A binder for a helical surface that mixes hydrocarbon side chains with acids and bases has two chemical tasks: it must cover the nonpolar groups, and it must offer nearby charges either a partner or access to water. The target here, a DUF3077 domain-containing protein from an unclassified Pseudomonas, presented such a surface.

Target sequence: MKQLPPEIASKNVTHGELFELFSPLEDAIVKLTSAALDLAVVHRNHSDDEQIQALGESAFEELKGVIELLKTYGDTKGRILLNAGAQKNE

The starting design, an 87-residue minibinder: MSEEEKEEAKKWIEDLKEILIEFAEKVGDPEITEAVEEVVEEADEVEEEIEEDEDDDDEEILYKLLLLILKVNRIDRKYMVVVARRQ

Predicted starting complex, target first:
């Protein structure tokens, strides 16, 4: 694949288009993180096998990291929303 | 949660509340203001639970943080609906 058609390659993306694009992805990621956290908690807290418990603990720590990334994403999105609101009320 | 983790989470919640309150004030729409107020109330409840947490077990707080993140992410949907109705 070499080139996009000129009318597509030169098109700008609006803030509304970006929010519509990312909104379902955000929901999917949060739901996936919640489900993964459920599984990590079960293995961490409710298995008699020490190796399975260790995998659950490792997954739990990784999911803490995912939540930190989601917090950063939310902060960035909040600033974008703030700018959009300011432009409306100028 | 460690004391460091508690302080980081509380700071994030406070920063988030400030951003959302400022956004609601600048938009000036009653539906947005109501949505932001609801999220701020939930953020306050999560912050209180973090402060009162005496256990090392942070599972419940993580679930509540994740739910809060979801609700914050959905404020843009409310804003887009409001804008569309007024345009």
């Amino acid at each position: 694949m070499k080139q996009l058609p000129p009318e597509i390659a030169s098109k700008n993306v609006t803030h509304g288009e970006l929010f519509e694009l990312f909104s379902p992805l955000e929901d999917a990621i949060v739901k996936l993180t919640s489900a993964a956290l459920d599984l990590a908690v079960v293995h961490r807290n409710h298995s008699d096998d020490e190796q399975i418990q260790a995998l659950g603990e490792s997954a739990f720590e990784e999911l803490k990291g995912v939540i930190e990334l989601l917090k950063t994403y939310g902060d960035t999105k909040g600033r974008i929303l703030l700018n959009a609101g300011a432009q409306k009320n100028e | 949660m460690s004391e460091e983790e508690k302080e980081e989470a509380k700071k994030w919640i406070e920063d988030l509340k400030e951003i959302l309150i400022e956004f609601a004030e600048k938009v000036g729409d009653p539906e947005i203001t109501e949505a932001v107020e609801e999220v701020v109330e939930e953020a306050d409840e999560v912050e209180e639970e973090i402060e009162e947490d005496e256990d090392d077990d942070d599972e419940e707080i993580l679930y509540k943080l994740l739910l809060l993140i979801l609700k914050v992410n959905r404020i843009d949907r409310k804003y887009m609906v409001v804008v569309a109705r007024r345009q």

All structures and binding effects described here are computed predictions, not measurements. Each variant was made from the best design so far, and every replacement was in the binder.

The first replacement, Y79F, removed the hydroxyl from a helix 3 tyrosine that lay against target Ala84. The variant ranked worse and could not be placed reliably on the target. The hydroxyl apparently mattered, although the starting contacts did not show why.

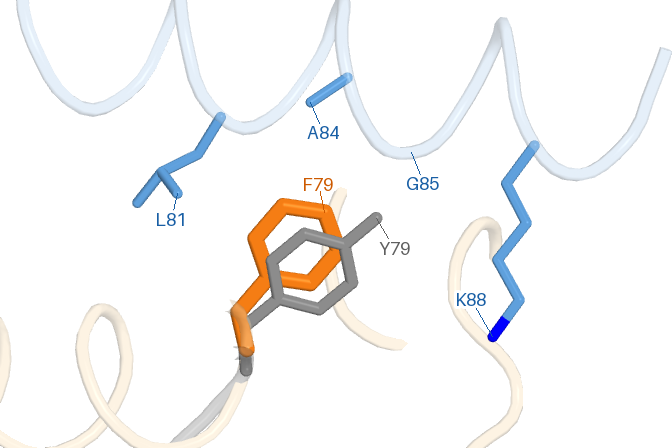
Y79F laid onto the earlier pose, with the old side chain gray, the new one orange, and target Leu81, Ala84, Gly85 and Lys88 blue. In every panel, a dashed line is a polar contact in that particular model; the text follows the consensus of the predictions, so the two can differ.

In helix 1, F23M replaced a ring resting on target Leu81 and Leu82. This was predicted to improve binding greatly and was carried forward. Methionine kept both contacts and also reached target Gly78, probably because a flexible chain could follow the surface more closely than a rigid ring.

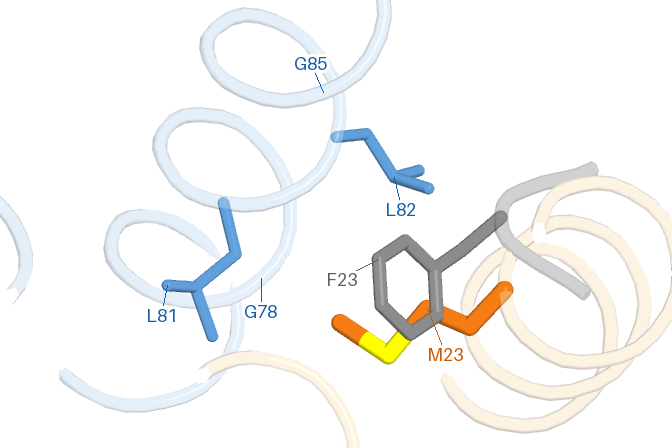
F23M beside target Gly78, Leu81, Leu82 and Gly85.

E5Q+I19A+K26R altered three helix 1 residues: Glu5 formed a salt bridge with target Lys64, Ile19 covered target Gly78, Arg79 and Leu82, and Lys26 met that same leucine. The combination ranked far worse. Gln5 and Ala19 made no lasting contacts, and Arg26 only grazed the leucine. Lost charge pairing and lost packing could both have contributed.

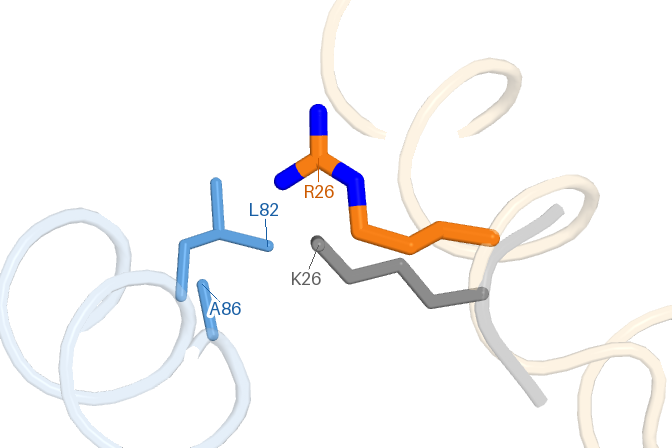
K26R near target Leu82 and Ala86.

D58E lengthened a loop residue that had no regular partner on the target. The ranking was essentially unchanged, so aspartate stayed. Glu58 reached target Phe60 and paired with target Lys64, but binder Leu62 left target Leu37, suggesting that gains and losses cancelled.

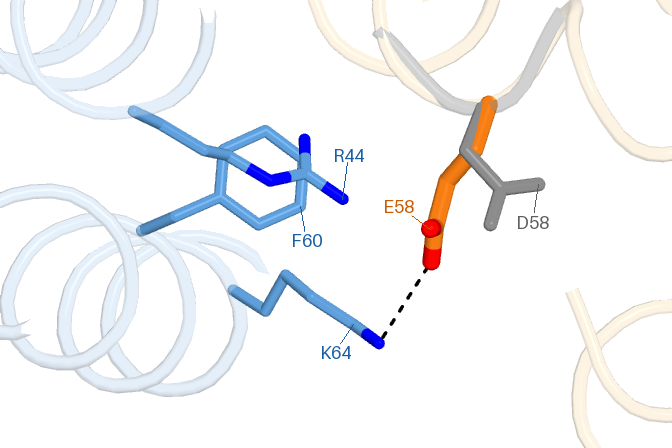
D58E with target Arg44, Phe60 and Lys64.

E5R reversed the charge of the glutamate paired with target Lys64, and was predicted to impair binding. Arg5 found no stable contact. Because a positive side chain cannot form a salt bridge with lysine, the missing pair was the likely cause.

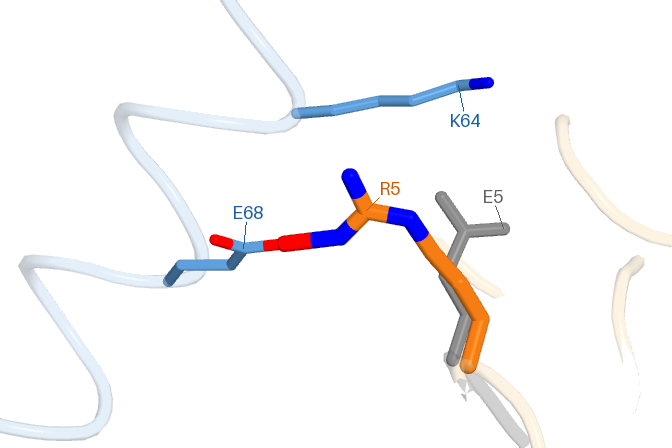
E5R near target Lys64 and Glu68.

E8V+L66A+I69Q changed an acid near target Glu68, a leucine seated among target Val30, Thr33, Ser34 and Ile67, and an isoleucine skimming target Val30, Leu70 and Lys71. This variant ranked far worse, and no dependable complex emerged. Stripping hydrocarbon from the middle of helix 3 was a plausible cause, though the three effects could not be separated.

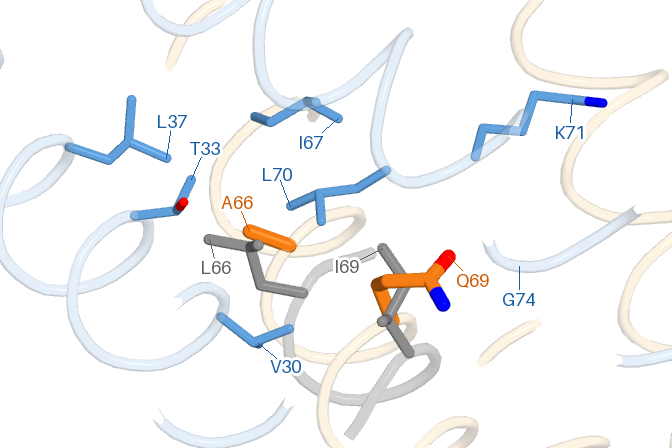
L66A and I69Q facing target Val30, Thr33, Ile67, Leu70 and Lys71.

Y63K replaced a helix 3 tyrosine that touched target Leu37 and hydrogen-bonded to target Asp38. It ranked better and became the best design so far. Lysine preserved the leucine contact and formed a salt bridge with the aspartate. Its hydrocarbon stem and charged tip probably suited these unlike neighbours.

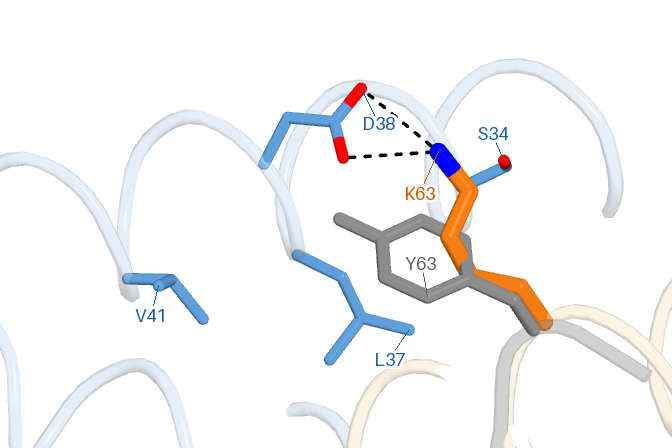
Y63K beside target Ser34, Leu37, Asp38 and Val41.

L66W enlarged the helix 3 residue nestled against target Val30, Thr33, Ser34 and Ile67. Predicted binding was severely impaired. No convincing arrangement of the two proteins was found, perhaps because the broad indole ring fitted poorly in the space leucine had occupied.

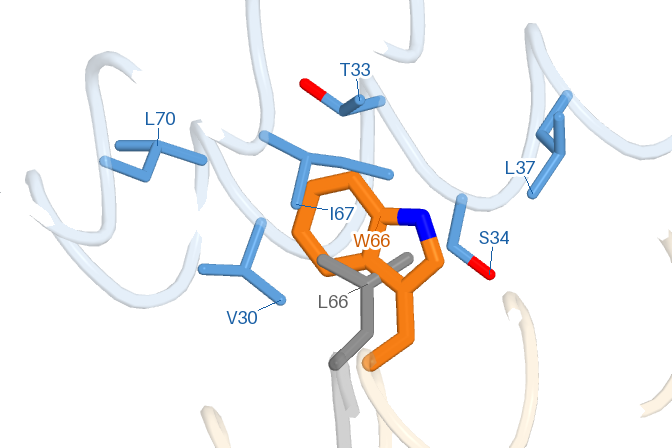
L66W among target Val30, Thr33, Ser34, Leu37, Ile67 and Leu70.

E5D+E59N+N73A shortened the partner of target Lys64, neutralized a glutamate beside target Val41 and Asp38, and removed an amide hydrogen-bonded to target Ser23, Asp27 and Lys77. The result ranked worse. Binder Asn59 still touched the valine, but Asp5 lost the salt bridge and Ala73 lost the hydrogen bonds. These losses may have outweighed any relief of repulsion near target Asp38.

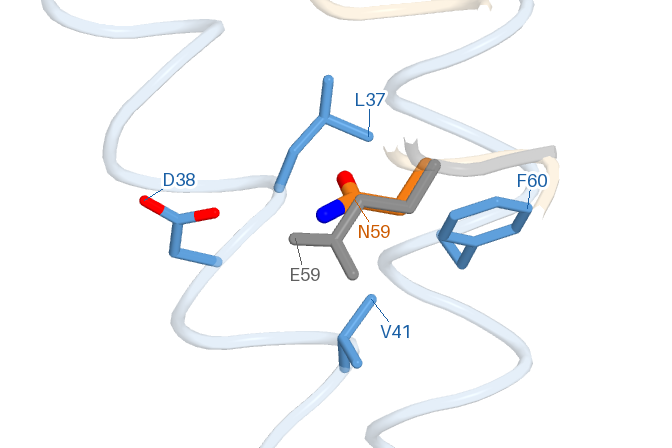
E59N with target Leu37, Asp38, Val41 and Phe60.

Next came W12Q+M23Y+M80S. The tryptophan had engaged target Lys71 and Asp75, binder Met23 had covered target Gly78, Leu81 and Leu82, and binder Met80 had spanned target His15, Gly16, Phe19 and Leu81. Together the replacements ranked far worse. Gln12 lost the hydrogen bond to the aspartate, Tyr23 missed target Gly78, and Ser80 retained only the phenylalanine. Thinner packing at several sites probably added up.

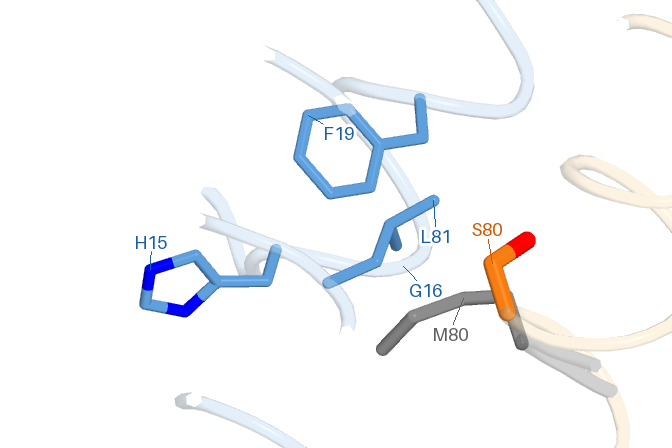
M80S near target His15, Gly16, Phe19 and Leu81.

D58F put an aromatic ring in the loop, where aspartate now brushed target Phe60 and Lys64. It was predicted to impair binding, even though the ring settled against both residues. The contacts did not readily explain this result.

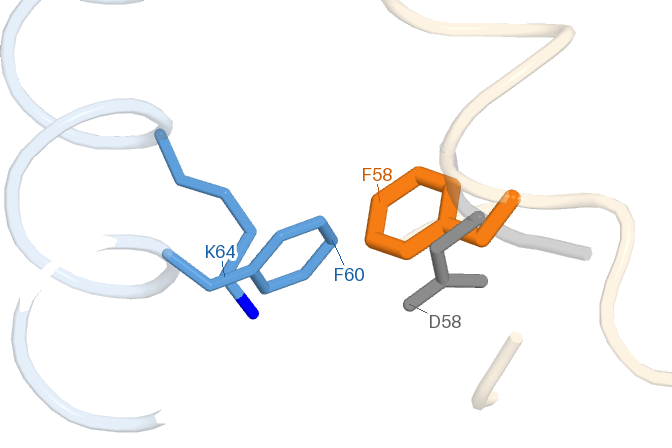
D58F beside target Phe60 and Lys64.

In helix 1, K26I replaced a lysine that leaned on target Leu82 and hydrogen-bonded through its backbone to target Asn89. The variant ranked better and was kept. Isoleucine maintained both interactions and added target Gly85. Glycine leaves the helix backbone exposed, and a compact nonpolar group may have covered it well.

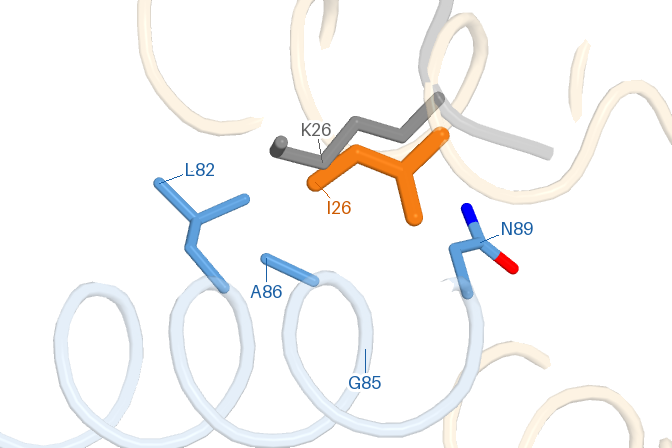
K26I with target Leu82, Gly85, Ala86 and Asn89.

E22R+L66W+L70M changed a glutamate touching target Leu82, the leucine between target Val30 and Ile67, and another leucine lying across target Asp27, Val30 and Lys31. A large impairment of binding was predicted. Arg22 kept its contact, Trp66 additionally reached target Leu70, and Met70 lost target Asp27. Farther away, binder Met23 left target Leu81, hinting that added bulk had disturbed the fit, although no single replacement could be blamed.

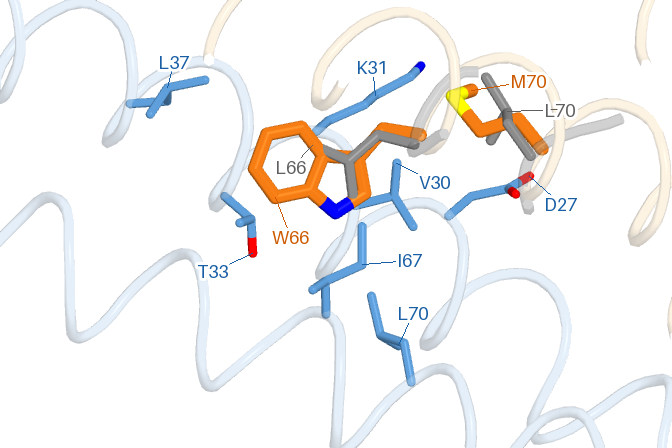
L66W and L70M facing target Asp27, Val30, Lys31, Thr33 and Ile67.

I26L+K63Q+L70G altered the isoleucine on target Leu82 and Gly85, the lysine paired with target Asp38, and the leucine over target Val30. It ranked far worse. The binder took up a different position, with Leu26 grazing target Val13, Glu17 and Leu21, Gln63 on target Leu55, and Gly70 without a regular partner. Losing both a charge and a packing group, while introducing helix-weakening glycine, may have undermined the original arrangement.

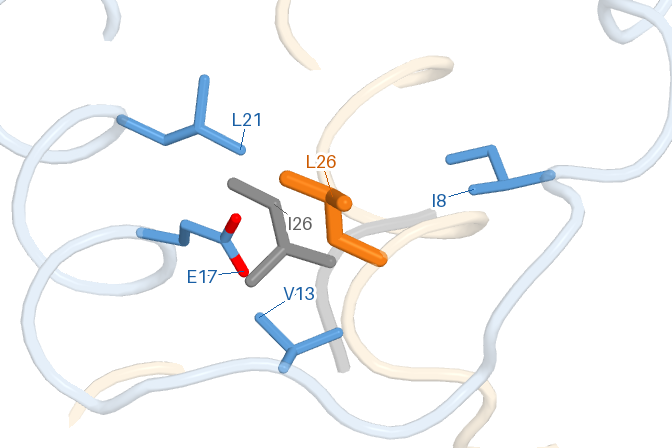
I26L, with the old binder laid onto the new pose, near target Ile8, Val13, Glu17 and Leu21.

L66F placed a phenyl ring where leucine met target Val30, Thr33, Ser34 and Ile67. The variant ranked worse. All four contacts survived, but binder Met23 lost target Leu81, and binder Asp76 no longer lay against target Lys77. As with tryptophan, a larger residue here seemed to unsettle distant packing.

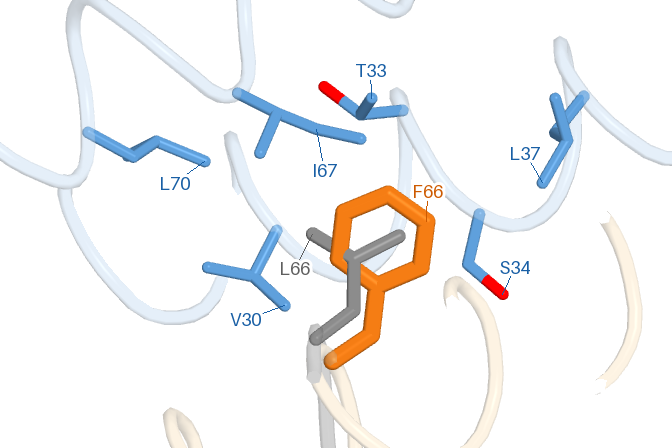
L66F among target Val30, Thr33, Ser34, Leu37, Ile67 and Leu70.

Along helix 3, L65Q+V81R+V83L replaced a leucine just within reach of target Lys71, a valine with no consistent partner, and a valine on target Gly85 and Lys88. The set was predicted to improve binding, and all three were retained. Gln65 hydrogen-bonded to target Lys71, Arg81 formed a salt bridge with target Glu20, and Leu83 kept the valine's contacts while adding a hydrogen bond from its backbone to target Lys88. Any of these polar links could have helped.

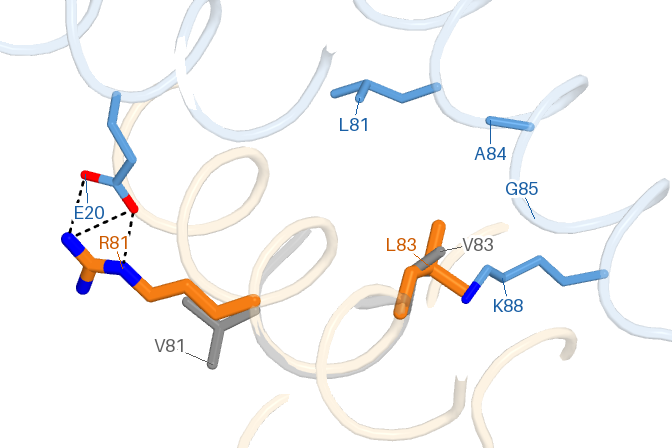
V83L and V81R with target Glu20, Leu81, Ala84, Gly85 and Lys88.

D57A trimmed a loop aspartate that touched target Phe60 and paired with target Lys64, but also lay near target Glu61. Predicted binding hardly changed, and the replacement was not adopted. Alanine made no lasting contact. Reduced repulsion, or a salt bridge gained between binder Glu59 and target Arg44, may have compensated.

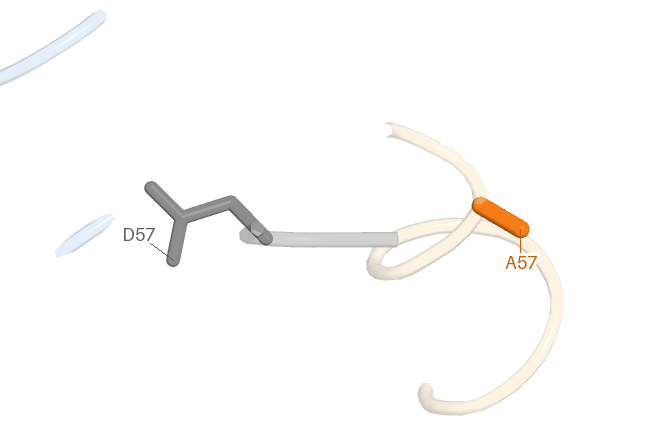
D57A, with the old binder laid onto the new pose and no target residue close enough to draw.

I69V removed one carbon from a helix 3 side chain resting on target Val30. It ranked worse. Valine kept that contact and added target Glu26, but binder Ile19 lost target Arg79, and binder Met23 lost target Gly78 and Leu81. The smaller residue may have changed how helix 1 sat on the target.

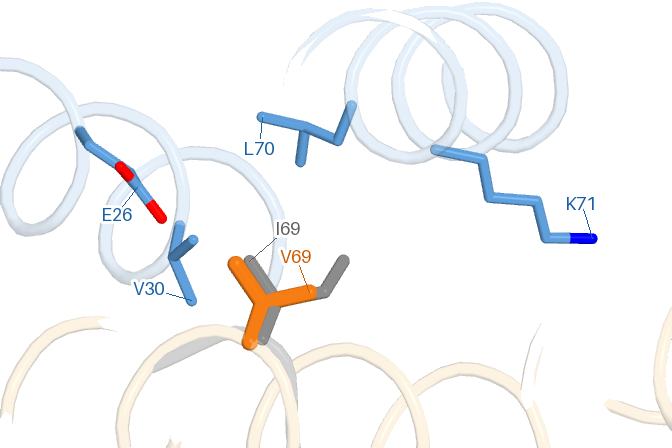
I69V near target Glu26, Val30, Leu70 and Lys71.

The best design overall carried F23M+K26I+Y63K+L65Q+V81R+V83L. It ranked far better than the start, and its interface was predicted with confidence.

Final sequence: MSEEEKEEAKKWIEDLKEILIEMAEIVGDPEITEAVEEVVEEADEVEEEIEEDEDDDDEEILKKQLLLILKVNRIDRKYMRVLARRQ

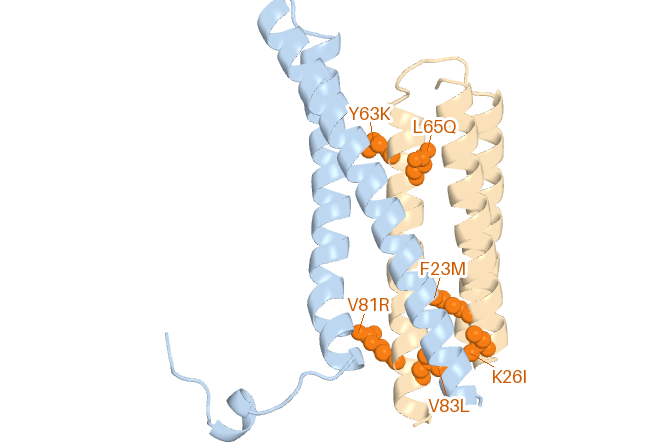
The final complex, with the target pale blue, the binder pale orange, and side chains that differ from the start as orange spheres.

The predictions for this target favored closely fitted nonpolar side chains on two binder helices. On helix 3, Leu66, Ile69 and Leu70 covered the region around target Val30, flanked by Leu62 on target Phe60 and Met80 on target Phe19. On helix 1, Ile19, flexible Met23 and compact Ile26 followed the stretch from target Gly78 to Gly85. Around this packing, the preferred design supplied complementary polar groups: glutamate at position 5 for target Lys64 and lysine at 63 for target Asp38. Binder Gln65, Arg81 and Leu83 were supported only as a set.

The predictions disfavored aromatic residues at binder positions 58 and 66, a positive charge at 5, valine at 69, removal of the Tyr79 hydroxyl, and combinations that cut packing residues down to alanine, serine or glycine. Gaining or losing a salt bridge in the loop made little difference, so the two helices appeared to carry the interface.